Designing a minibinder against a PepSY domain protein

The target was a PepSY domain-containing protein from Bdellovibrionota, possibly represented by just one of its domains.

Target sequence: MKKVIIGSLLFASSLALAAKSADMASKFVPNSKVVHETSKEVKMQTDHGSLIDIEFGMDGAFNEASGTNVDKDVFNPPDKMLTLKDAVAAAKKAGKNPVGKWSLEKGTLTGWAYEFQGFENGKEMEYVIDAKSGELKKAKKD

Starting minibinder of 90 residues: SEEEEELLRLVRRAMARRYRRIKRRVREKKEEKGLSDEEAQELLERKAEELFEEAVEEFLAIKGIDDPDDPEAQRIRERLARIMRRIVRQ

The two are predicted to dock like this:
């Protein structure tokens, strides 16, 4: 108990925290490599050449992720959230077709959500999918 | 109430985090699309308003308030507006 508390209270050096964040990011994005890392941000390069950006809070907790290729990117978030693939499938089940960029972040009060881009009738759309239930929460012109 | 104040603290942190992300994304889009300073500012203000309205909607849902014309809903909106203005000024 004291060893765990002491380690937490010391908030490991910036280098150690960056290494921990990079280890976590590597688990979230399989078959990738770290191409940039700080204590707050890790960039992963996927095996298809895209970048996935992962941000961490001051306490080292996962804060958000984003990518640019919703069709090929792989992201496996923590805390029993839907994978990117399953969130995309949930959007499609709701009649929405994500394209391009995506993000995952905590909503203001209601928990985690994926945000997708899409097109309907020639108009850019934003889709919001609850990251745990897969419910389509919003579909708005962007 | 103590519960409402705790909820407001959570909202303030979440709105601040999301506003920083919006600023970053607008900056990236400005560079990508060659937006003018005025165009980027207009986009930022639109996204900030969307963030604010989302926070209001979520807060009212948690409080169980369905009628946006309810005086309590208006009071909550005013408090969240003050919080948003502080965040934008940072």
């Amino acid at each position: 108990m004291k060893k765990v508390i002491i380690g937490s209270l010391l908030f490991a050096s910036s280098l150690a925290l960056a290494a921990k964040s990079a280890d976590m990011a590597s688990k979230f994005v399989p078959n990738s490599k770290v191409v940039h890392e700080t204590s707050k941000e890790v960039k992963m390069q996927t095996d298809h050449g895209s970048l996935i950006d992962i941000e961490f809070g001051m306490d080292g907790a996962f804060n958000e992720a984003s990518g640019t290729n919703v069709d090929k990117d792989v992201f496996n978030p923590p805390d029993k959230m839907l994978t990117l693939k399953d969130a995309v499938a949930a959007a499609k089940k709701a009649g929405k077709n994500p394209v391009g960029k995506w993000s995952l972040e905590k909503g203001t009060l209601t928990g985690w959500a994926y945000e997708f881009q899409g097109f309907e009738n020639g108009k850019e759309m934003e889709y919001v999918i609850d990251a745990k239930s897969g419910e389509l929460k919003k579909a708005k012109k962007d | 109430s103590e519960e409402e104040e705790e909820l407001l603290r959570l909202v303030r942190r979440a709105m601040a985090r999301r506003y920083r992300r919006i600023k970053r994304r607008v900056r990236e889009k400005k560079e990508e699309k060659g937006l003018s300073d005025e165009e980027a500012q207009e986009l930022l203000e639109r996204k900030a308003e969307e963030l604010f309205e989302e926070a209001v909607e979520e807060f009212l849902a948690i409080k169980g308030i369905d009628d946006p014309d309810d005086p309590e809903a208006q009071r909550i909106r005013e408090r969240l507006a003050r919080i948003m203005r502080r965040i934008v000024r940072q």

The site combined strands rich in glutamate and lysine with a loop, Gly107 to Thr110, that offered backbone groups and the hydrophobic Leu109. All structures and binding outcomes here were computed, not measured.

Initially, binder helix 1 set Arg18, Arg21, Arg24 and Arg25 against the target's glutamates. Val11 on that helix joined Glu58, Phe59 and Ile62 of helix 2 around target Leu109. Each step introduced substitutions into the best design so far, called the template.

The first step, Arg21→Thr with Arg24→His in helix 1, was predicted to impair binding. Arg21 had formed salt bridges with target Glu64 and Glu105, and Arg24 with Glu55 and Glu64. The variant could not be placed reliably. Losing both positive charges beside this acidic patch was a plausible cause, though neither substitution was isolated.

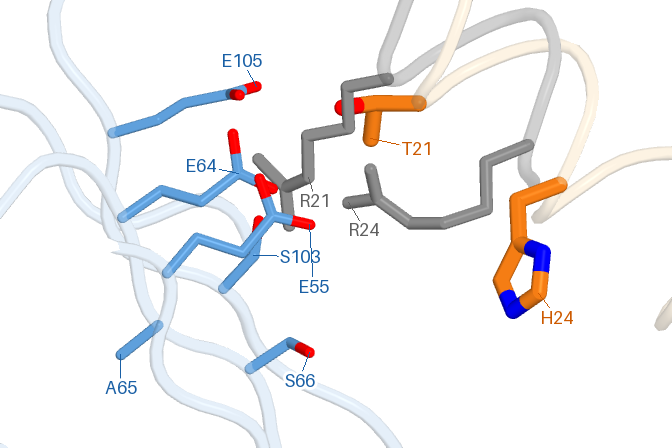
Arg21→Thr and Arg24→His near target Glu55, Glu64 and Glu105, with old side chains gray, new ones orange and target residues blue. These views use one predicted model apiece and draw its polar contacts as dashes; the text goes by what most predictions agree on, which may be fewer bonds.

Arg18→Tyr in helix 1 with Arg46→Ala in helix 2 came out behind in the prediction. Arg18 had paired with target Glu105 and hydrogen-bonded to Thr108, whereas Arg46 only grazed Asp142. That made position 18 the likelier cause, but the variant's binding geometry was uncertain.

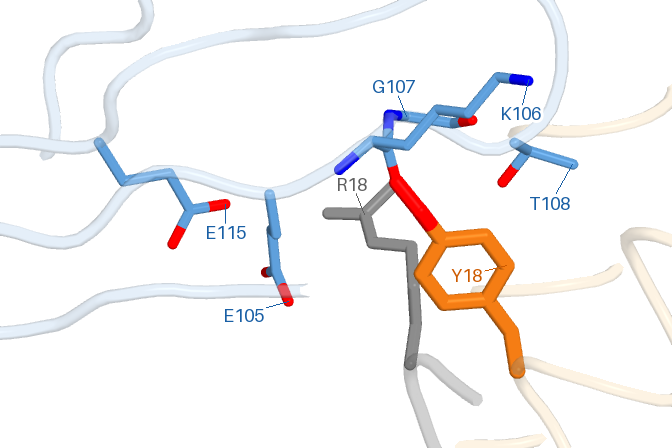
Arg18→Tyr beside target Glu105, Thr108 and Glu115.

Glu58→Asp in helix 2 left predicted binding about the same. The shorter acid still rested against target Leu109 and Thr110 but lost its hydrogen bonds to both, suggesting that those bonds were dispensable here. The template was retained.

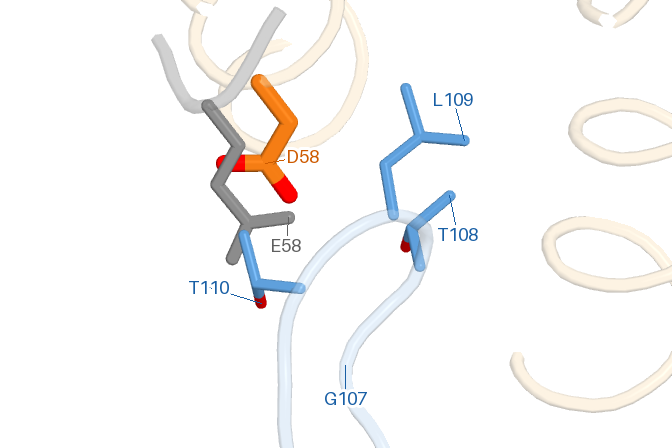
Glu58→Asp beside target Leu109 and Thr110.

Glu58→Leu was expected to reduce affinity. Leucine cannot accept the hydrogen bonds that glutamate took from the target loop, and no dependable placement emerged. Since aspartate had lost those bonds harmlessly, the trouble may have been a nonpolar group beside the loop's polar backbone.

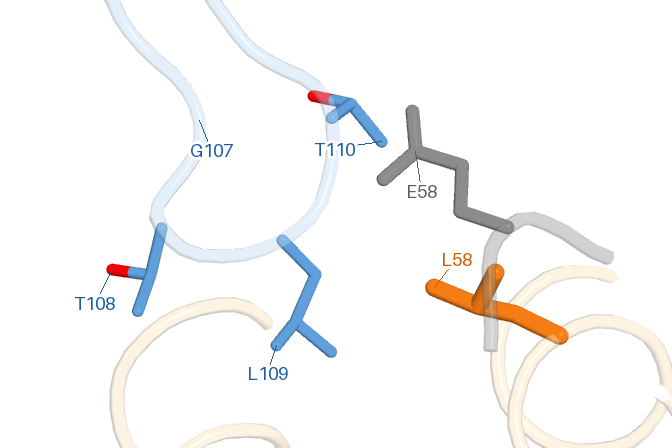
Glu58→Leu at the target loop from Gly107 to Thr110.

With Arg25→Lys in helix 1, the modelled interface improved. Lysine kept the salt bridge to target Glu115 but gave up the hydrogen bond to Ser103, and binder Arg18 lost its bridge to target Glu105. These contacts did not explain the gain. The variant became the template.

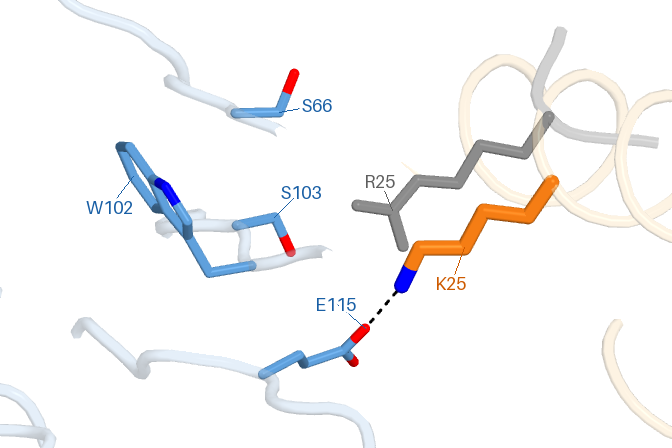
Arg25→Lys near target Ser103 and Glu115.

Arg21→Lys, Glu32→Ser and Glu58→Gln together were predicted to impair binding. Arg21 had engaged target Glu64, Glu105 and Ser103, Glu32 in helix 1 had brushed Lys101, and Glu58 had bonded to the Leu109 backbone. Lysine spans several partners less readily than arginine, but without a trustworthy pose the cause remained open.

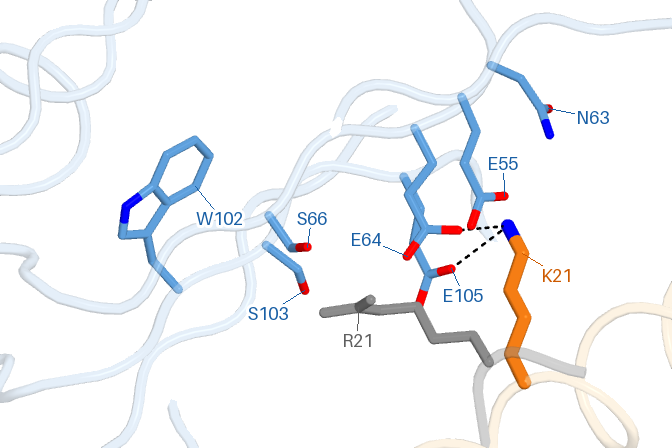
Arg21→Lys among target Glu64, Ser103 and Glu105.

Glu58→Gln alone made little difference to the prediction and was not kept. The amide preserved the hydrogen bond to the backbone of target Leu109 and lay against Leu109 and Thr110. Negative charge thus seemed unnecessary here, and the preceding loss probably involved position 21, position 32 or the combination.

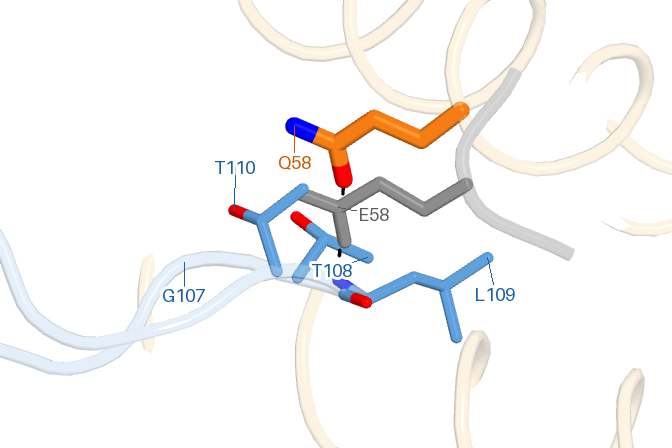
Glu58→Gln beside target Leu109 and Thr110.

Leu10→Ile in helix 1 came out level in the prediction. Leucine had no lasting target contact, and its branched isomer only skimmed target Leu109, presumably burying little extra surface. The template stood.

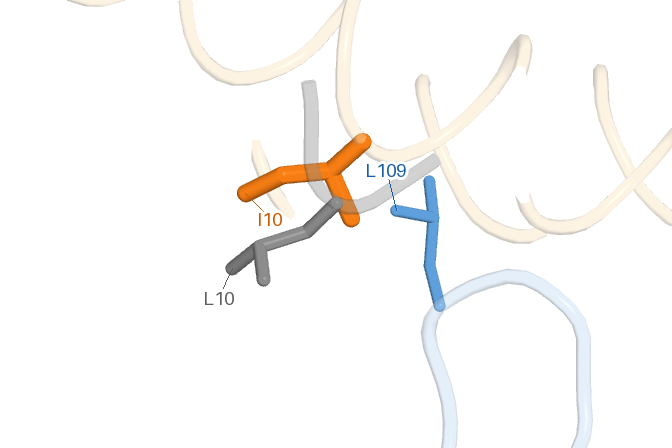
Leu10→Ile near target Leu109.

With Arg17→Thr and Arg21→His in helix 1 and Glu50→Tyr in helix 2, the modelled interface deteriorated sharply. Arg17 had touched the target only lightly, but Arg21 had bridged to target Glu64 and Glu105, and Glu50 to Lys140. No reliable complex emerged, perhaps because several charge pairs were removed at once.

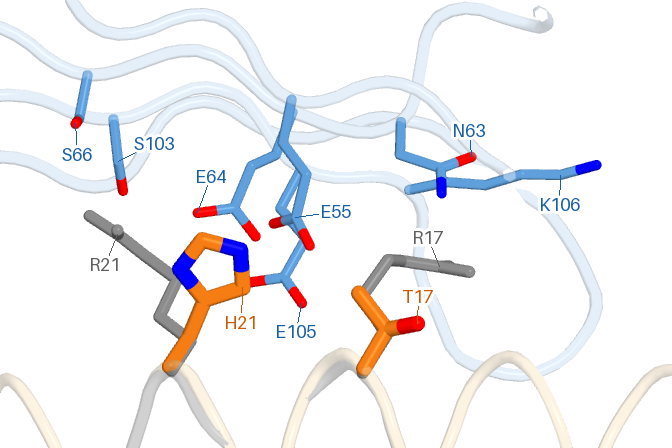
Arg21→His and Arg17→Thr, laid onto the earlier design's pose, near target Glu64, Glu105 and Lys106.

Ala14→Gly in helix 1 was expected to enhance affinity. Alanine had packed against target Thr108, which glycine scarcely reached, but binder Leu7 now met target Leu109 and binder Arg17 hydrogen-bonded to the Gly107 backbone. Although glycine usually destabilizes helices, removing the methyl group may have let this one settle against the loop. The substitution was carried forward.

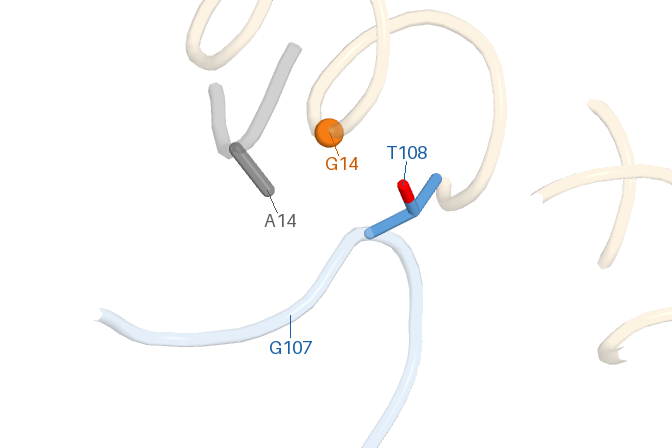
Ala14→Gly beside target Gly107 and Thr108.

Leu8→Phe in helix 1 left expected affinity essentially unchanged and was set aside. Neither side chain made steady contact with the target. Binder Arg46 lost a hydrogen bond to the backbone of target Asp142 at no evident cost.

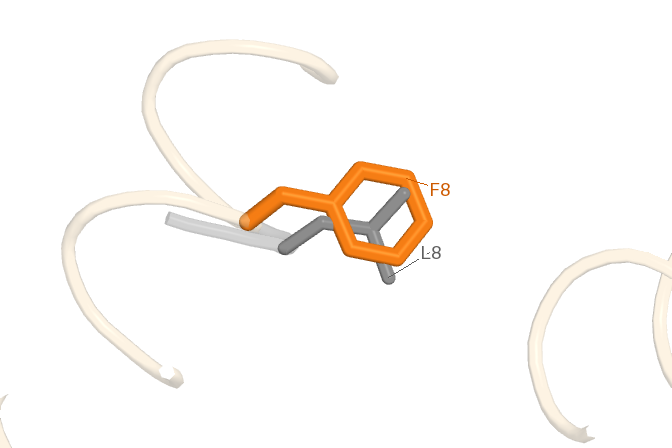
Leu8→Phe, with no target residue close enough to draw.

The prediction hardly moved with Phe59→Leu in helix 2. The ring had by then only a glancing contact with target Leu109, so the smaller leucine, which made none, apparently had little to lose. Phenylalanine stayed in the template.

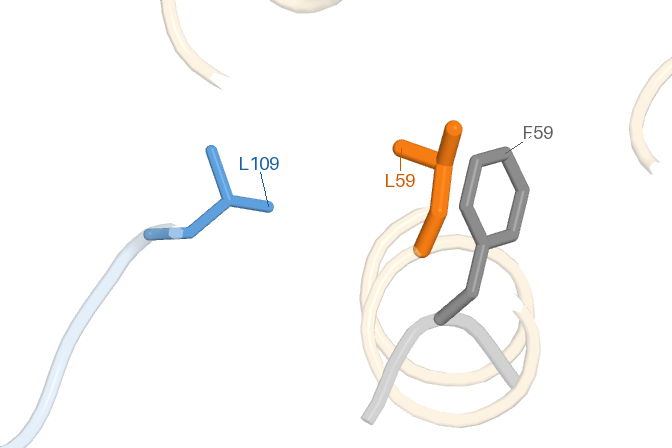
Phe59→Leu near target Leu109.

Leu43→Arg in helix 2 was predicted to improve binding. Leucine had no steady partner, whereas arginine lay against target Asp142, forming a salt bridge and a backbone hydrogen bond. Its length and charge probably supplied an extra anchor. Binder Arg17 also gained packing with target Asn63, and binder Lys25 a hydrogen bond to Ser103. Arg43 joined the template.

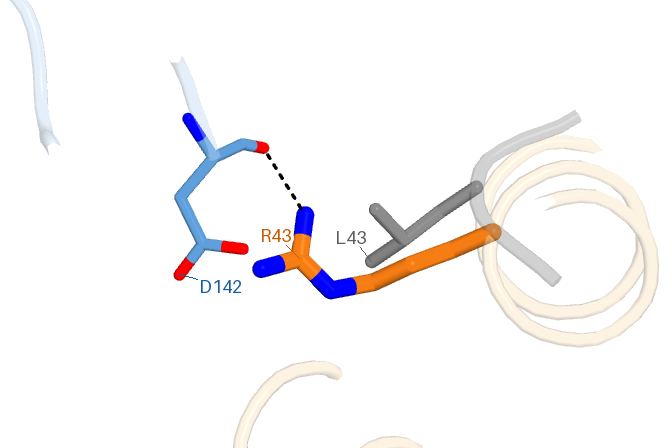
Leu43→Arg beside target Asp142.

Arg18→Tyr alone came out far behind in the prediction. Tyrosine still packed against target Gly107 and Thr108, with a hydrogen bond to Glu115 replacing the one to Thr108. However, binder Arg17 lost its packing with target Asn63 and Lys106, as did binder Arg21 with Glu64. The rigid, uncharged ring may have disturbed how helix 1 sat on this acidic surface.

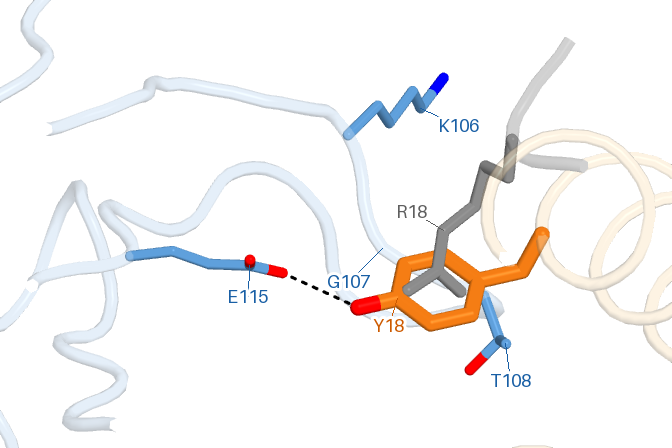
Arg18→Tyr among target Gly107, Thr108 and Glu115.

Ser36→Thr, in a binder loop, had no appreciable effect on predicted binding. Neither residue engaged the target steadily, so the added methyl group had no obvious role. It was not adopted.

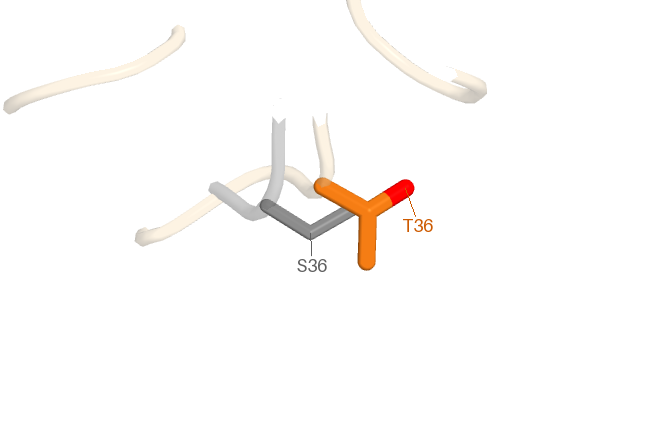
Ser36→Thr, with no target residue within drawing range.

Val11→Ala with Arg21→Ile came out ahead in the prediction, and both entered the template. Alanine kept contact with target Leu109 but not Thr108. Isoleucine packed against target Glu64, giving up arginine's salt bridges to Glu64 and Glu105. Binder Phe59 gained packing with target Leu109, while binder Glu58 lost a hydrogen bond to Thr110. A better steric fit may have outweighed the lost bonds, though neither substitution could be credited alone. Position 21 evidently did not need a charge in this setting.

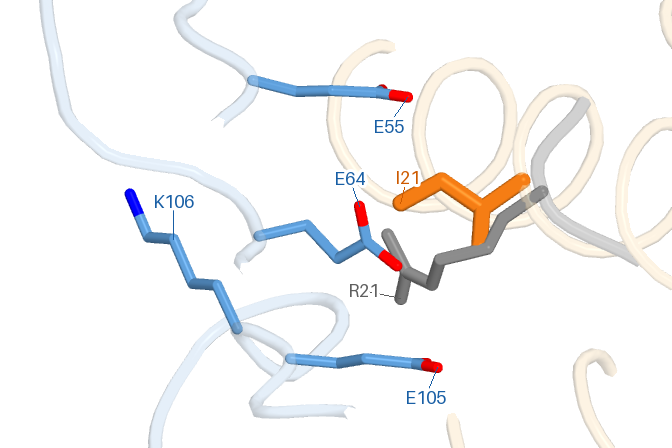
Arg21→Ile near target Glu64 and Glu105.

Glu4→Ile, Leu10→Arg and Glu58→Gln were together expected to enhance affinity, and all were kept. In helix 1, position 4 still had no steady contact and position 10 still only grazed target Thr108 and Leu109. Gln58 retained the backbone hydrogen bond to target Leu109 but not the one to Thr110. Binder Arg18 exchanged its bond to target Thr108 for a salt bridge with Glu105, which binder Ile21 now also touched. Binder Arg17 lost both its packing with target Asn63 and a like-charge approach to Lys106. Since Glu58→Gln had been neutral earlier, the combination's greater net positive charge was one possible explanation.

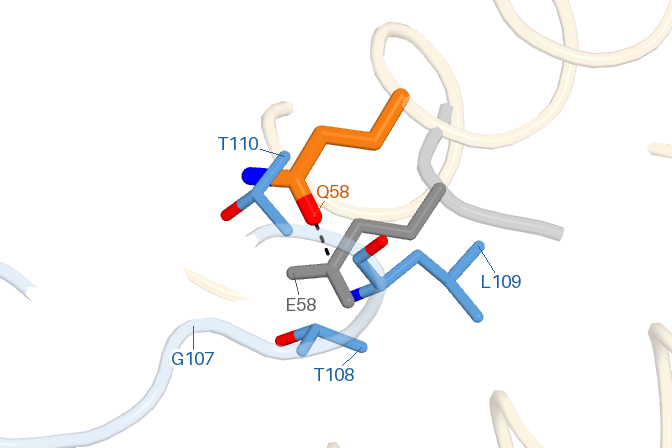
Glu58→Gln alongside target Thr108, Leu109 and Thr110.

Ala11→His with Glu50→Asp was predicted to impair binding severely, and the template stood. Ala11 had sat against target Leu109, while Glu50 had paired with Lys140 despite lying near the like-charged Glu126. Histidine may have crowded the loop, or aspartate fallen short of the lysine, but the variant's placement was too uncertain to tell.

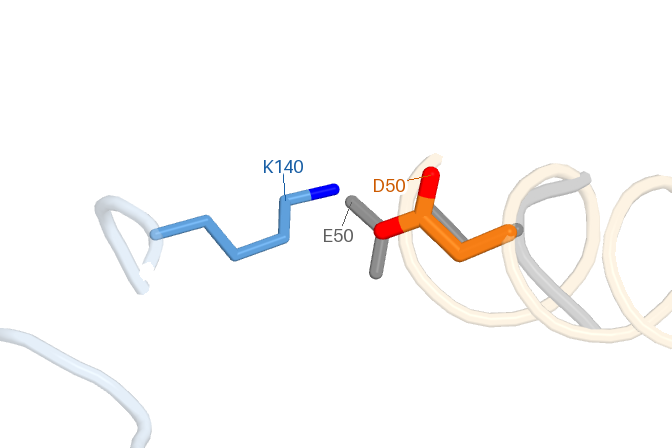
Glu50→Asp, laid onto the earlier design's pose, near target Lys140.

The best design came out far ahead of the start in the prediction, with a confidently modelled interface. It carried Glu4→Ile, Leu10→Arg, Val11→Ala, Ala14→Gly, Arg21→Ile, Arg25→Lys, Leu43→Arg and Glu58→Gln.

Final sequence: SEEIEELLRRARRGMARRYRIIKRKVREKKEEKGLSDEEAQERLERKAEELFEEAVEQFLAIKGIDDPDDPEAQRIRERLARIMRRIVRQ

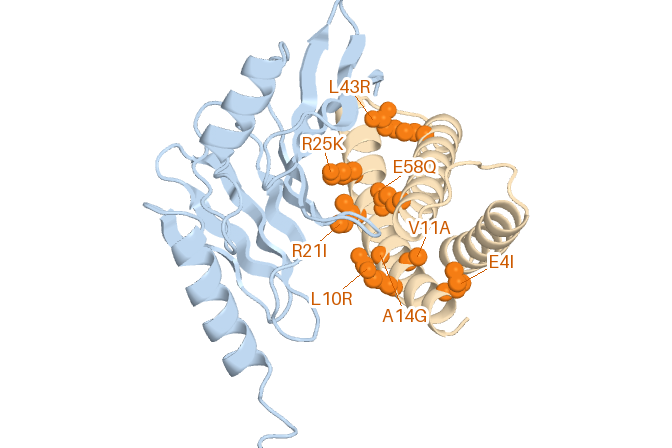
The whole final complex, with the target pale blue, the binder pale orange and side chains that differ from the start as orange spheres.

Overall, the predictions favored long, positive side chains facing the target's acids. Binder Arg18 paired with target Glu105, Arg24 with Glu55 and Glu64, Lys25 with Glu105 and Glu115, Lys29 and Lys33 with Glu124, and Arg43 and Lys47 with Asp142. Single substitutions supported Arg18, Lys25 and Arg43 most directly. Binder Glu32, Glu50 and Glu54 complemented target lysines, while position 21 could be hydrophobic, at least alongside Ala11.

At the target loop, the favored binder surrounded Leu109 with Leu7, Ala11, Phe59 and Ile62, kept position 14 very small, and met nearby backbone groups with Arg17 and a polar residue at 58. The predictions argued against tyrosine at 18 and leucine at 58. Less certainly, because the substitutions came in groups, they also argued against removing the charges at 21 and 24 together, or combining a bulky residue at 11 with a shorter acid at 50.